Engineer: The target is a STAS domain-containing protein from Flammeovirga.

Target sequence: MENWVKSSIPLQLHKGCVIASFQLDLEEEQLKLFRQELLNFIVKHDKVRGIIFDLSGLEIIDLIDFNRIRNIIDMIKLTGYKTIISGLKPSVVSSLILLDADIDGLIATLSLDEAFLIVDKKVKLS

Starting minibinder: SSQLLKEILEFVSDLTGEELADGLVRWLRGKGESKERILTSLRRVENLFREEETVAQKAEDAIQAVENE

A model of the two together, with the target as the first chain:
């Protein structure tokens, strides 16, 4: 008997992009499930333009939760896909800056619509 | 840290994304942070939003204003 355990991070394909919608409480078990779900989703879909992490559901973020998301983004870079963080509220950005989070190399937009506009821009290596 | 996050929420609750850079400068000055810390923080915002020109331009404008003090 198989028991299906899915992460709390919904995935959808929209405008050729894989969109992951983050809500709350990224436990390490959720992270492992999400990584596997994301990789399987990418493999199953032809010609993904890029990946968008939609954080518009977050009012604030601490370093523990941010580092968990950052680890997934770093893993995605190894696949060669561009990842954009969208929907960052001023409170979330301020938290990242004031907590000295490791945001180097990340690319963000204020809205999902803006992420779609920039997803095809070339990313310089390193 | 829980206190810092609470203060952040209270300070930025009315800011738009376009006001972020200016709001961050006001916050850091109110905390007595150095010019170097303020500039470093603004450059991180500018780089984070480097492909979204509105926020990046606001951060660059704020950097110039702080540098001219």
């Amino acid at each position: 008997m198989e028991n299906w355990v899915k992460s709390s991070i919904p995935l959808q394909l929209h405008k050729g992009c894989v969109i992951a919608s983050f809500q709350l409480d990224l436990e390490e078990e959720q992270l492992k499930l999400f990584r596997q779900e994301l990789l399987n989703f990418i493999v199953k879909h032809d010609k993904v333009r890029g990946i968008i992490f939609d954080l518009s559901g977050l009012e604030i973020i601490d370093l523990i939760d941010f580092n968990r998301i950052r680890n997934i983004i770093d893993m995605i870079k190894l696949t060669g896909y561009k990842t954009i963080i969208s929907g960052l509220k001023p409170s979330v950005v301020s938290s990242l800056i004031l907590l000295d989070a490791d945001i180097d190399g990340l690319i963000a937009t204020l809205s999902l619509d803006e992420a779609f506009l920039i997803v095809d821009k070339k990313v310089k290596l390193s | 840290s829980s206190q810092l996050l609470k203060e952040i929420l209270e300070f930025v609750s009315d800011l738009t994304g376009e006001e972020l850079a200016d709001g961050l400068v006001r916050w850091l000055r109110g905390k007595g942070e150095s010019k170097e810390r303020i500039l470093t923080s603004l450059r991180r915002v500018e780089n984070l939003f480097r492909e979204e020109e509105t926020v990046a331009q606001k951060a660059e404008d704020a950097i110039q204003a702080v540098e001219n003090e």

Analyst: All structures and binding effects here are computed predictions, not experimental findings.

Engineer: Suppose the binder carries L48W. Does it become a poorer binder?

Analyst: Yes, a far poorer one, by prediction. L48, in binder helix 3, lies against target I103, L106 and A108 and shares a backbone hydrogen bond with A108. Tryptophan keeps all that and also reaches target L88, V93, L96 and I107. Those contacts don't explain the loss, though the large ring may crowd the site. L48 stays.

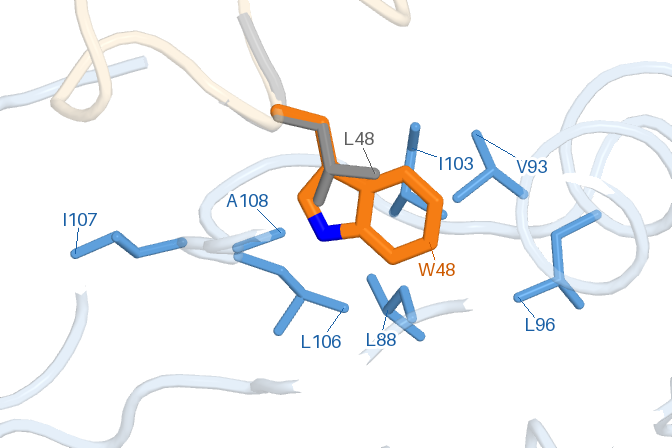
Binder L48W among target L88, V93, I103, L106 and A108, with the old side chain gray, the new one orange and target residues blue. These views use one predicted model apiece and draw its polar contacts as dashes; the text goes by what most predictions agree on, which may be fewer bonds.

Engineer: Say what W27F with L28Q does to the interaction.

Analyst: It greatly tightens the predicted interaction, and both mutations enter the running best. These helix 2 positions touch target L98 before and after, while binder E52 gains contact with target L110 and a hydrogen bond to its backbone. A smaller ring or a more polar neighbour may sit better around L98, but neither mutation can be credited alone.

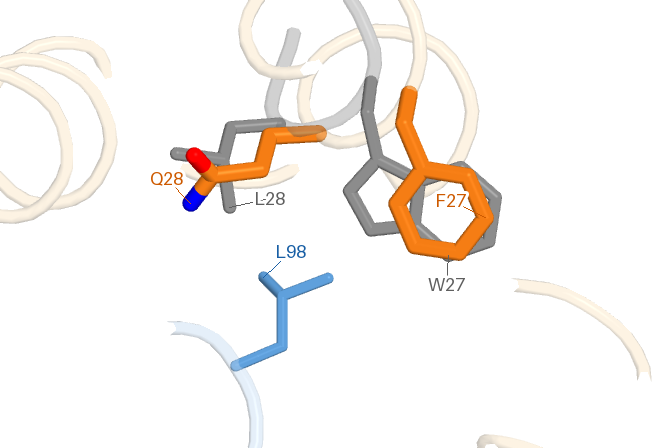
Binder W27F and L28Q beside target L98.

Engineer: Is this binder improved by Q28V with R50A?

Analyst: It appears not; modelled binding worsens, so neither is kept. Valine only grazes target L98, where glutamine rests against it. In the binder loop after helix 3, R50 hydrogen-bonds to the backbone of target L106, whereas alanine merely brushes target I107. Both shorter side chains give up an interaction, and either could be responsible.

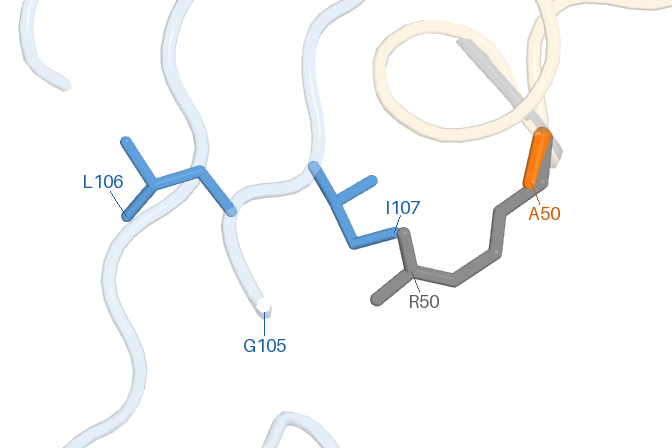
Binder R50A near target G105, L106 and I107.

Engineer: How do L48Y and E52G together affect the thermodynamic favourability of binding?

Analyst: It is predicted to go down sharply, and both are dropped. This design has no reliable bound arrangement, so its contacts can't be read. Tyrosine may be too bulky for the hydrophobic site of binder L48. Glycine may loosen the loop and removes the side chain that meets target T109, L110 and E114.

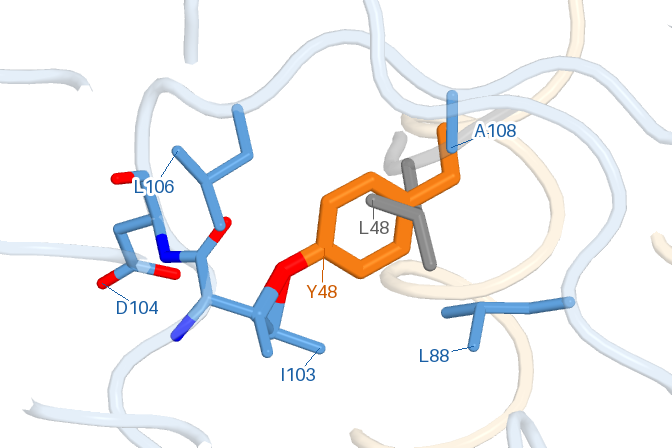
Binder L48Y with target L88, I103, L106 and A108.

Engineer: Does L15M with R50P give the target a stronger partner than the running best?

Analyst: No, a much weaker one is expected, so neither carries forward. Binder loop position 15 touches target P90 either way. Proline at 50 meets target I107 but lacks the hydrogen bond to L106. Binder I8, L48 and E51 also lose contact with target S91, I103 and I107, respectively. Proline's rigidity may distort its loop, though methionine could contribute.

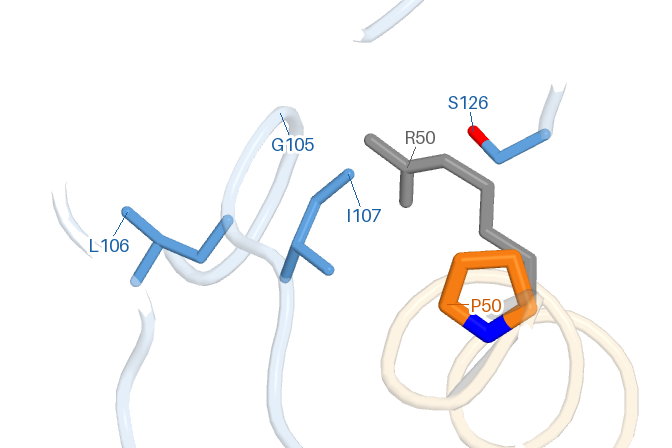
Binder R50P near target G105, L106 and I107.

Engineer: Does the I8Y variant hold on to the target more tightly?

Analyst: Seemingly not; its predicted grip loosens greatly. I8, in binder helix 1, nestles among target I60, S91, S94, S95 and L98. Tyrosine hydrogen-bonds to S94 but keeps only S94 and L98 as neighbours, and binder L5 loses target I60. The new bond apparently can't make up for the fit of a compact, branched side chain. I8 stays.

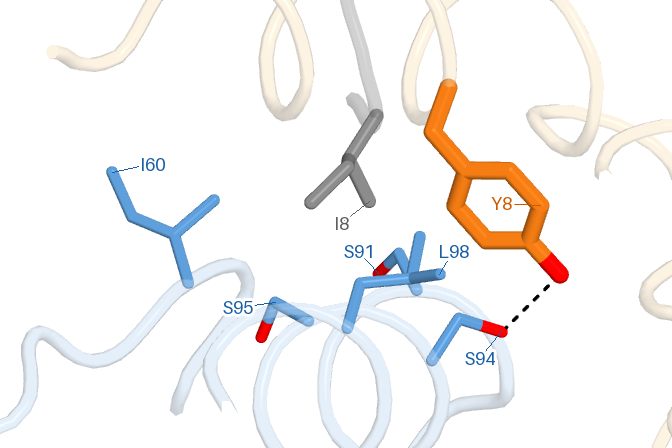
Binder I8Y among target I60, S91, S94, S95 and L98.

Engineer: Suppose E33D is present. Is the binder poorer?

Analyst: No, it is predicted to be about as good as before. Binder E33, in a loop, only skims target L98, and the shorter aspartate has no consistent contact. There seems little to lose here, and the running best keeps E33.

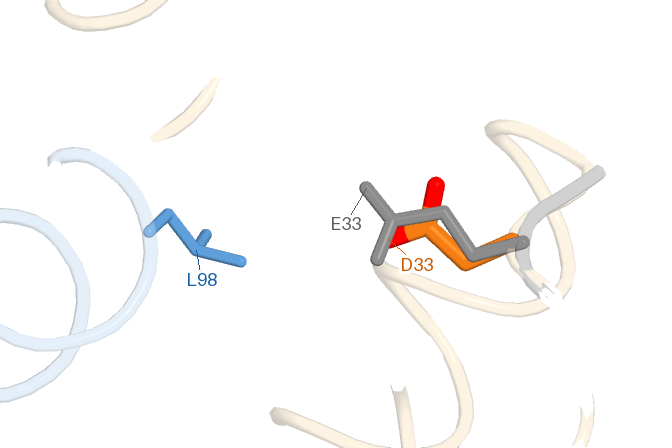
Binder E33D with target L98.

Engineer: Say what V12F does to the interaction.

Analyst: It tightens the modelled interaction, and F12 joins the running best. Valine at this helix 1 position touches just target S91, while phenylalanine spans P90, S91 and S94. Binder L24 also gains contact with S94. The ring probably covers a stretch of target helix that valine is too short to cover.

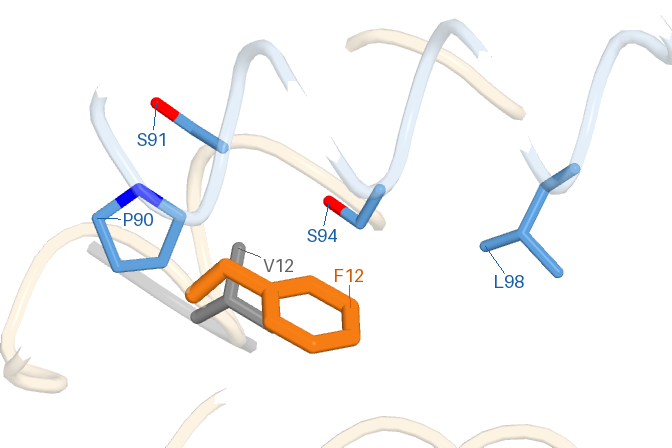
Binder V12F beside target P90, S91, S94 and L98.

Engineer: Is the binder improved by L15A?

Analyst: It appears not; predicted binding hardly changes. Alanine still touches target P90, suggesting that leucine's extra bulk adds little in this loop. The running best retains L15.

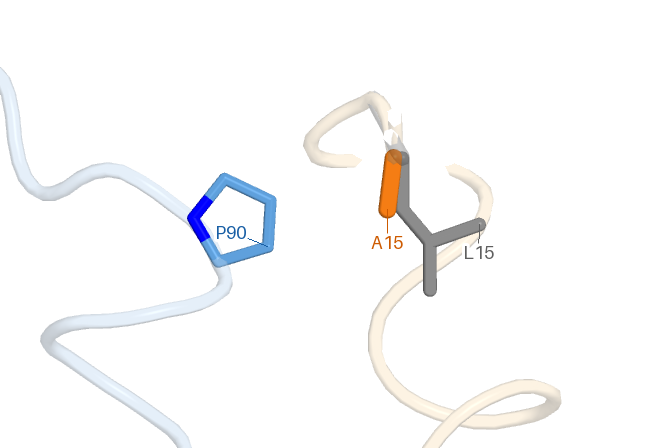
Binder L15A beside target P90.

Engineer: How does E52D affect the favourability of binding?

Analyst: It is essentially unaffected in the predictions, so E52 remains. Aspartate keeps the contact with target T109, the hydrogen bond to the L110 backbone and the negative charge near E114. Both it and binder F49 stop nestling against target L110, apparently at little cost.

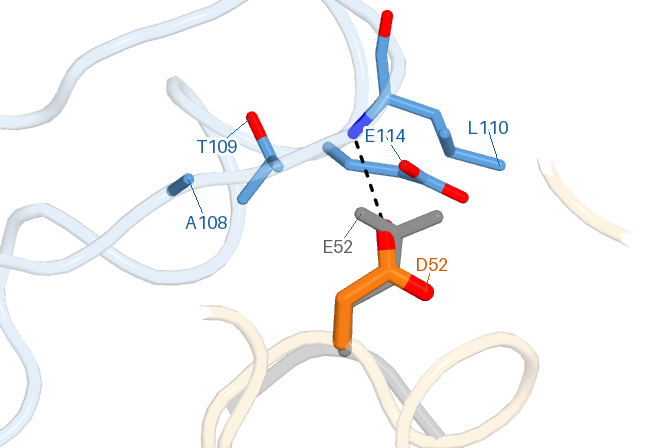
Binder E52D near target T109, L110 and E114.

Engineer: Does F12K with E51D make a stronger partner for the target?

Analyst: No, a far weaker one, as computed, and neither is kept. Lysine at 12 retains target S91 but loses P90 and S94. Binder loop residue E51 forms a salt bridge with target K82 and touches I107 and I118; aspartate keeps only I118, probably for lack of reach. Binder L5 and I8 lose contacts too. Either mutation, or both, could drive the decline.

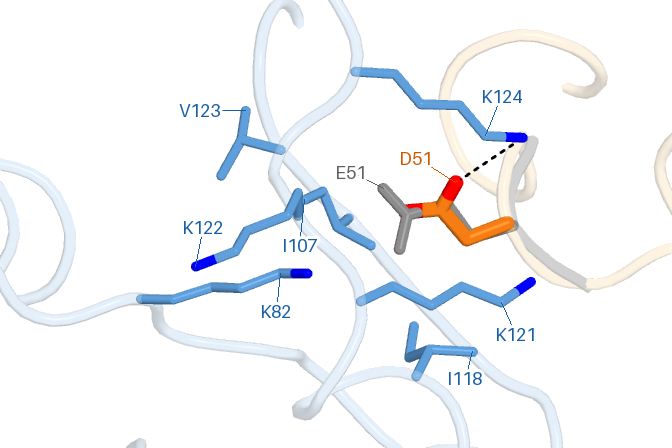
Binder E51D with target K82, I107, I118 and K121.

Engineer: Does the E52V variant hold on more tightly?

Analyst: Seemingly not; its expected grip is much looser, and E52 stays. No dependable placement on the target emerges, so the reason is an inference. Glutamate and aspartate can both hydrogen-bond near target L110 and E114. Valine's side chain cannot, and its branching may also strain the loop.

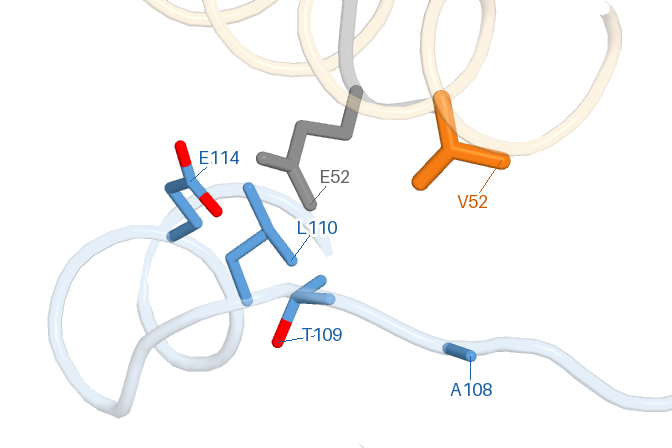
Binder E52V with target T109, L110 and E114.

Engineer: Suppose L9I and R44F are present. Is this a poorer binder?

Analyst: Yes, a poorer one by prediction, so both are left behind. R44, in binder helix 3, forms a salt bridge with target D100 and hydrogen-bonds to the backbones of I97 and A101. Phenylalanine offers only nonpolar contact with target L96, I97 and I103. In helix 1, L9 lies against target E59 and I60, while isoleucine just grazes I60 and S91. Lost polar bonds or looser helix 1 packing could explain it.

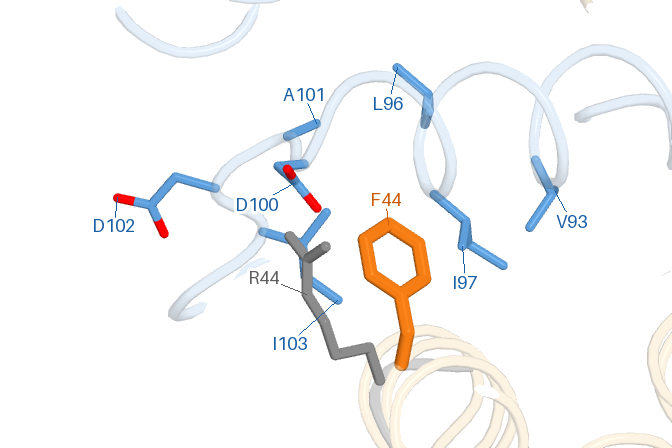
Binder R44F among target L96, I97, D100, A101 and I103.

Engineer: Say what T16E with E52N does to the interaction.

Analyst: Nothing notable; the modelled interaction holds, and the running best is unchanged. Binder loop position 16 scarcely reaches target P90 with either residue. Asparagine at 52 trades the hydrogen bond to target L110 for one to E114 and removes the like-charge pairing. Binder E51 adds a salt bridge with target K121. Gains and losses may cancel.

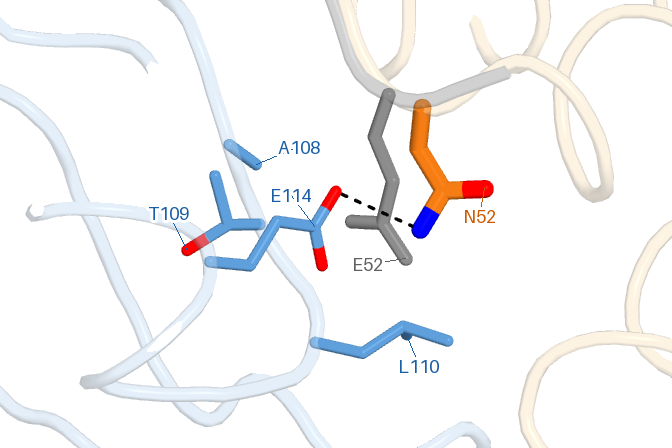
Binder E52N near target T109, L110 and E114.

Engineer: Is the binder improved by L20F with R44I?

Analyst: It appears not; predicted binding worsens greatly, and neither is adopted. In binder helix 2, phenylalanine keeps L20's contacts with target P90 and V93 and adds S94 and I97, while binder L24 loses S94. Isoleucine at 44 touches only target I103, without arginine's salt bridge or hydrogen bonds. Losing those may be costly, though crowding at 20 is also possible.

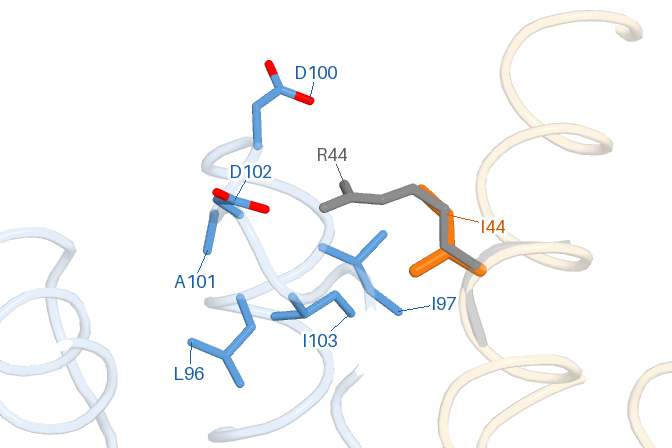
Binder R44I among target I97, D100, A101 and I103.

Engineer: Does E52N alone give a tighter hold?

Analyst: Seemingly not; the computed grip stays similar, so E52 is retained. Asparagine again hydrogen-bonds to target E114 instead of L110, and binder R50 gains contact with target I107. Since glutamate, aspartate and asparagine all serve, polarity seems to matter more here than charge.

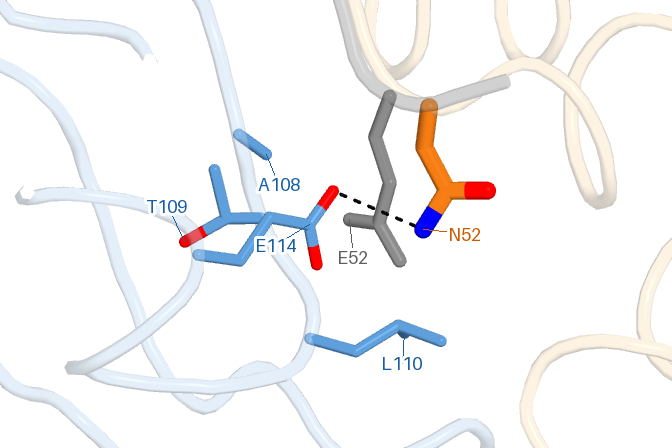
Binder E52N beside target A108, T109, L110 and E114.

Engineer: Which design is best overall?

Analyst: The one carrying V12F, W27F and L28Q. It is predicted to bind far better than the start, with a confidently modelled interface.

Final sequence: SSQLLKEILEFFSDLTGEELADGLVRFQRGKGESKERILTSLRRVENLFREEETVAQKAEDAIQAVENE

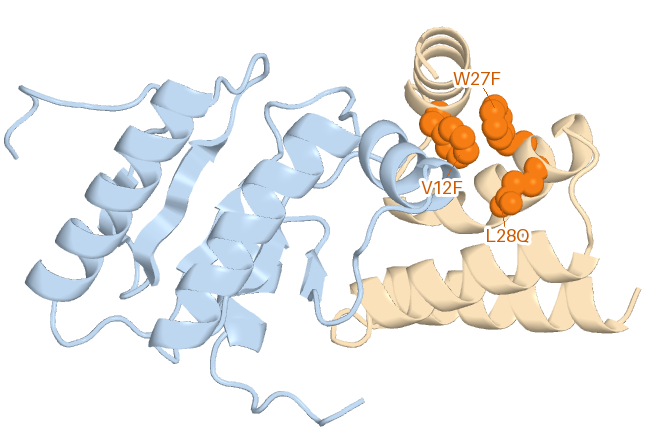
The whole final complex, with the target pale blue, the binder pale orange and binder F12, F27 and Q28 as orange spheres.

Engineer: What does this target want from a binder?

Analyst: The predictions favour well-fitted hydrophobic side chains along the target helix from P90 to L99. Binder I8, L20, L24 and V45 cover it, with an aromatic ring at 12 and the F27 and Q28 pair beside target L98. Binder L48 and F49 meet the target strand around A108. Size depends on position: a ring helps at 12, but tyrosine at 8 and tryptophan at 48 are best avoided.

Around that core, they favour long charged side chains: binder R44 for target D100, R50 for the target L106 backbone, and E51 for target K82. That evidence is less direct, since each is changed only alongside another mutation. Binder position 52 suits a hydrogen-bonding side chain rather than valine, while 15, 16 and 33 appear more forgiving.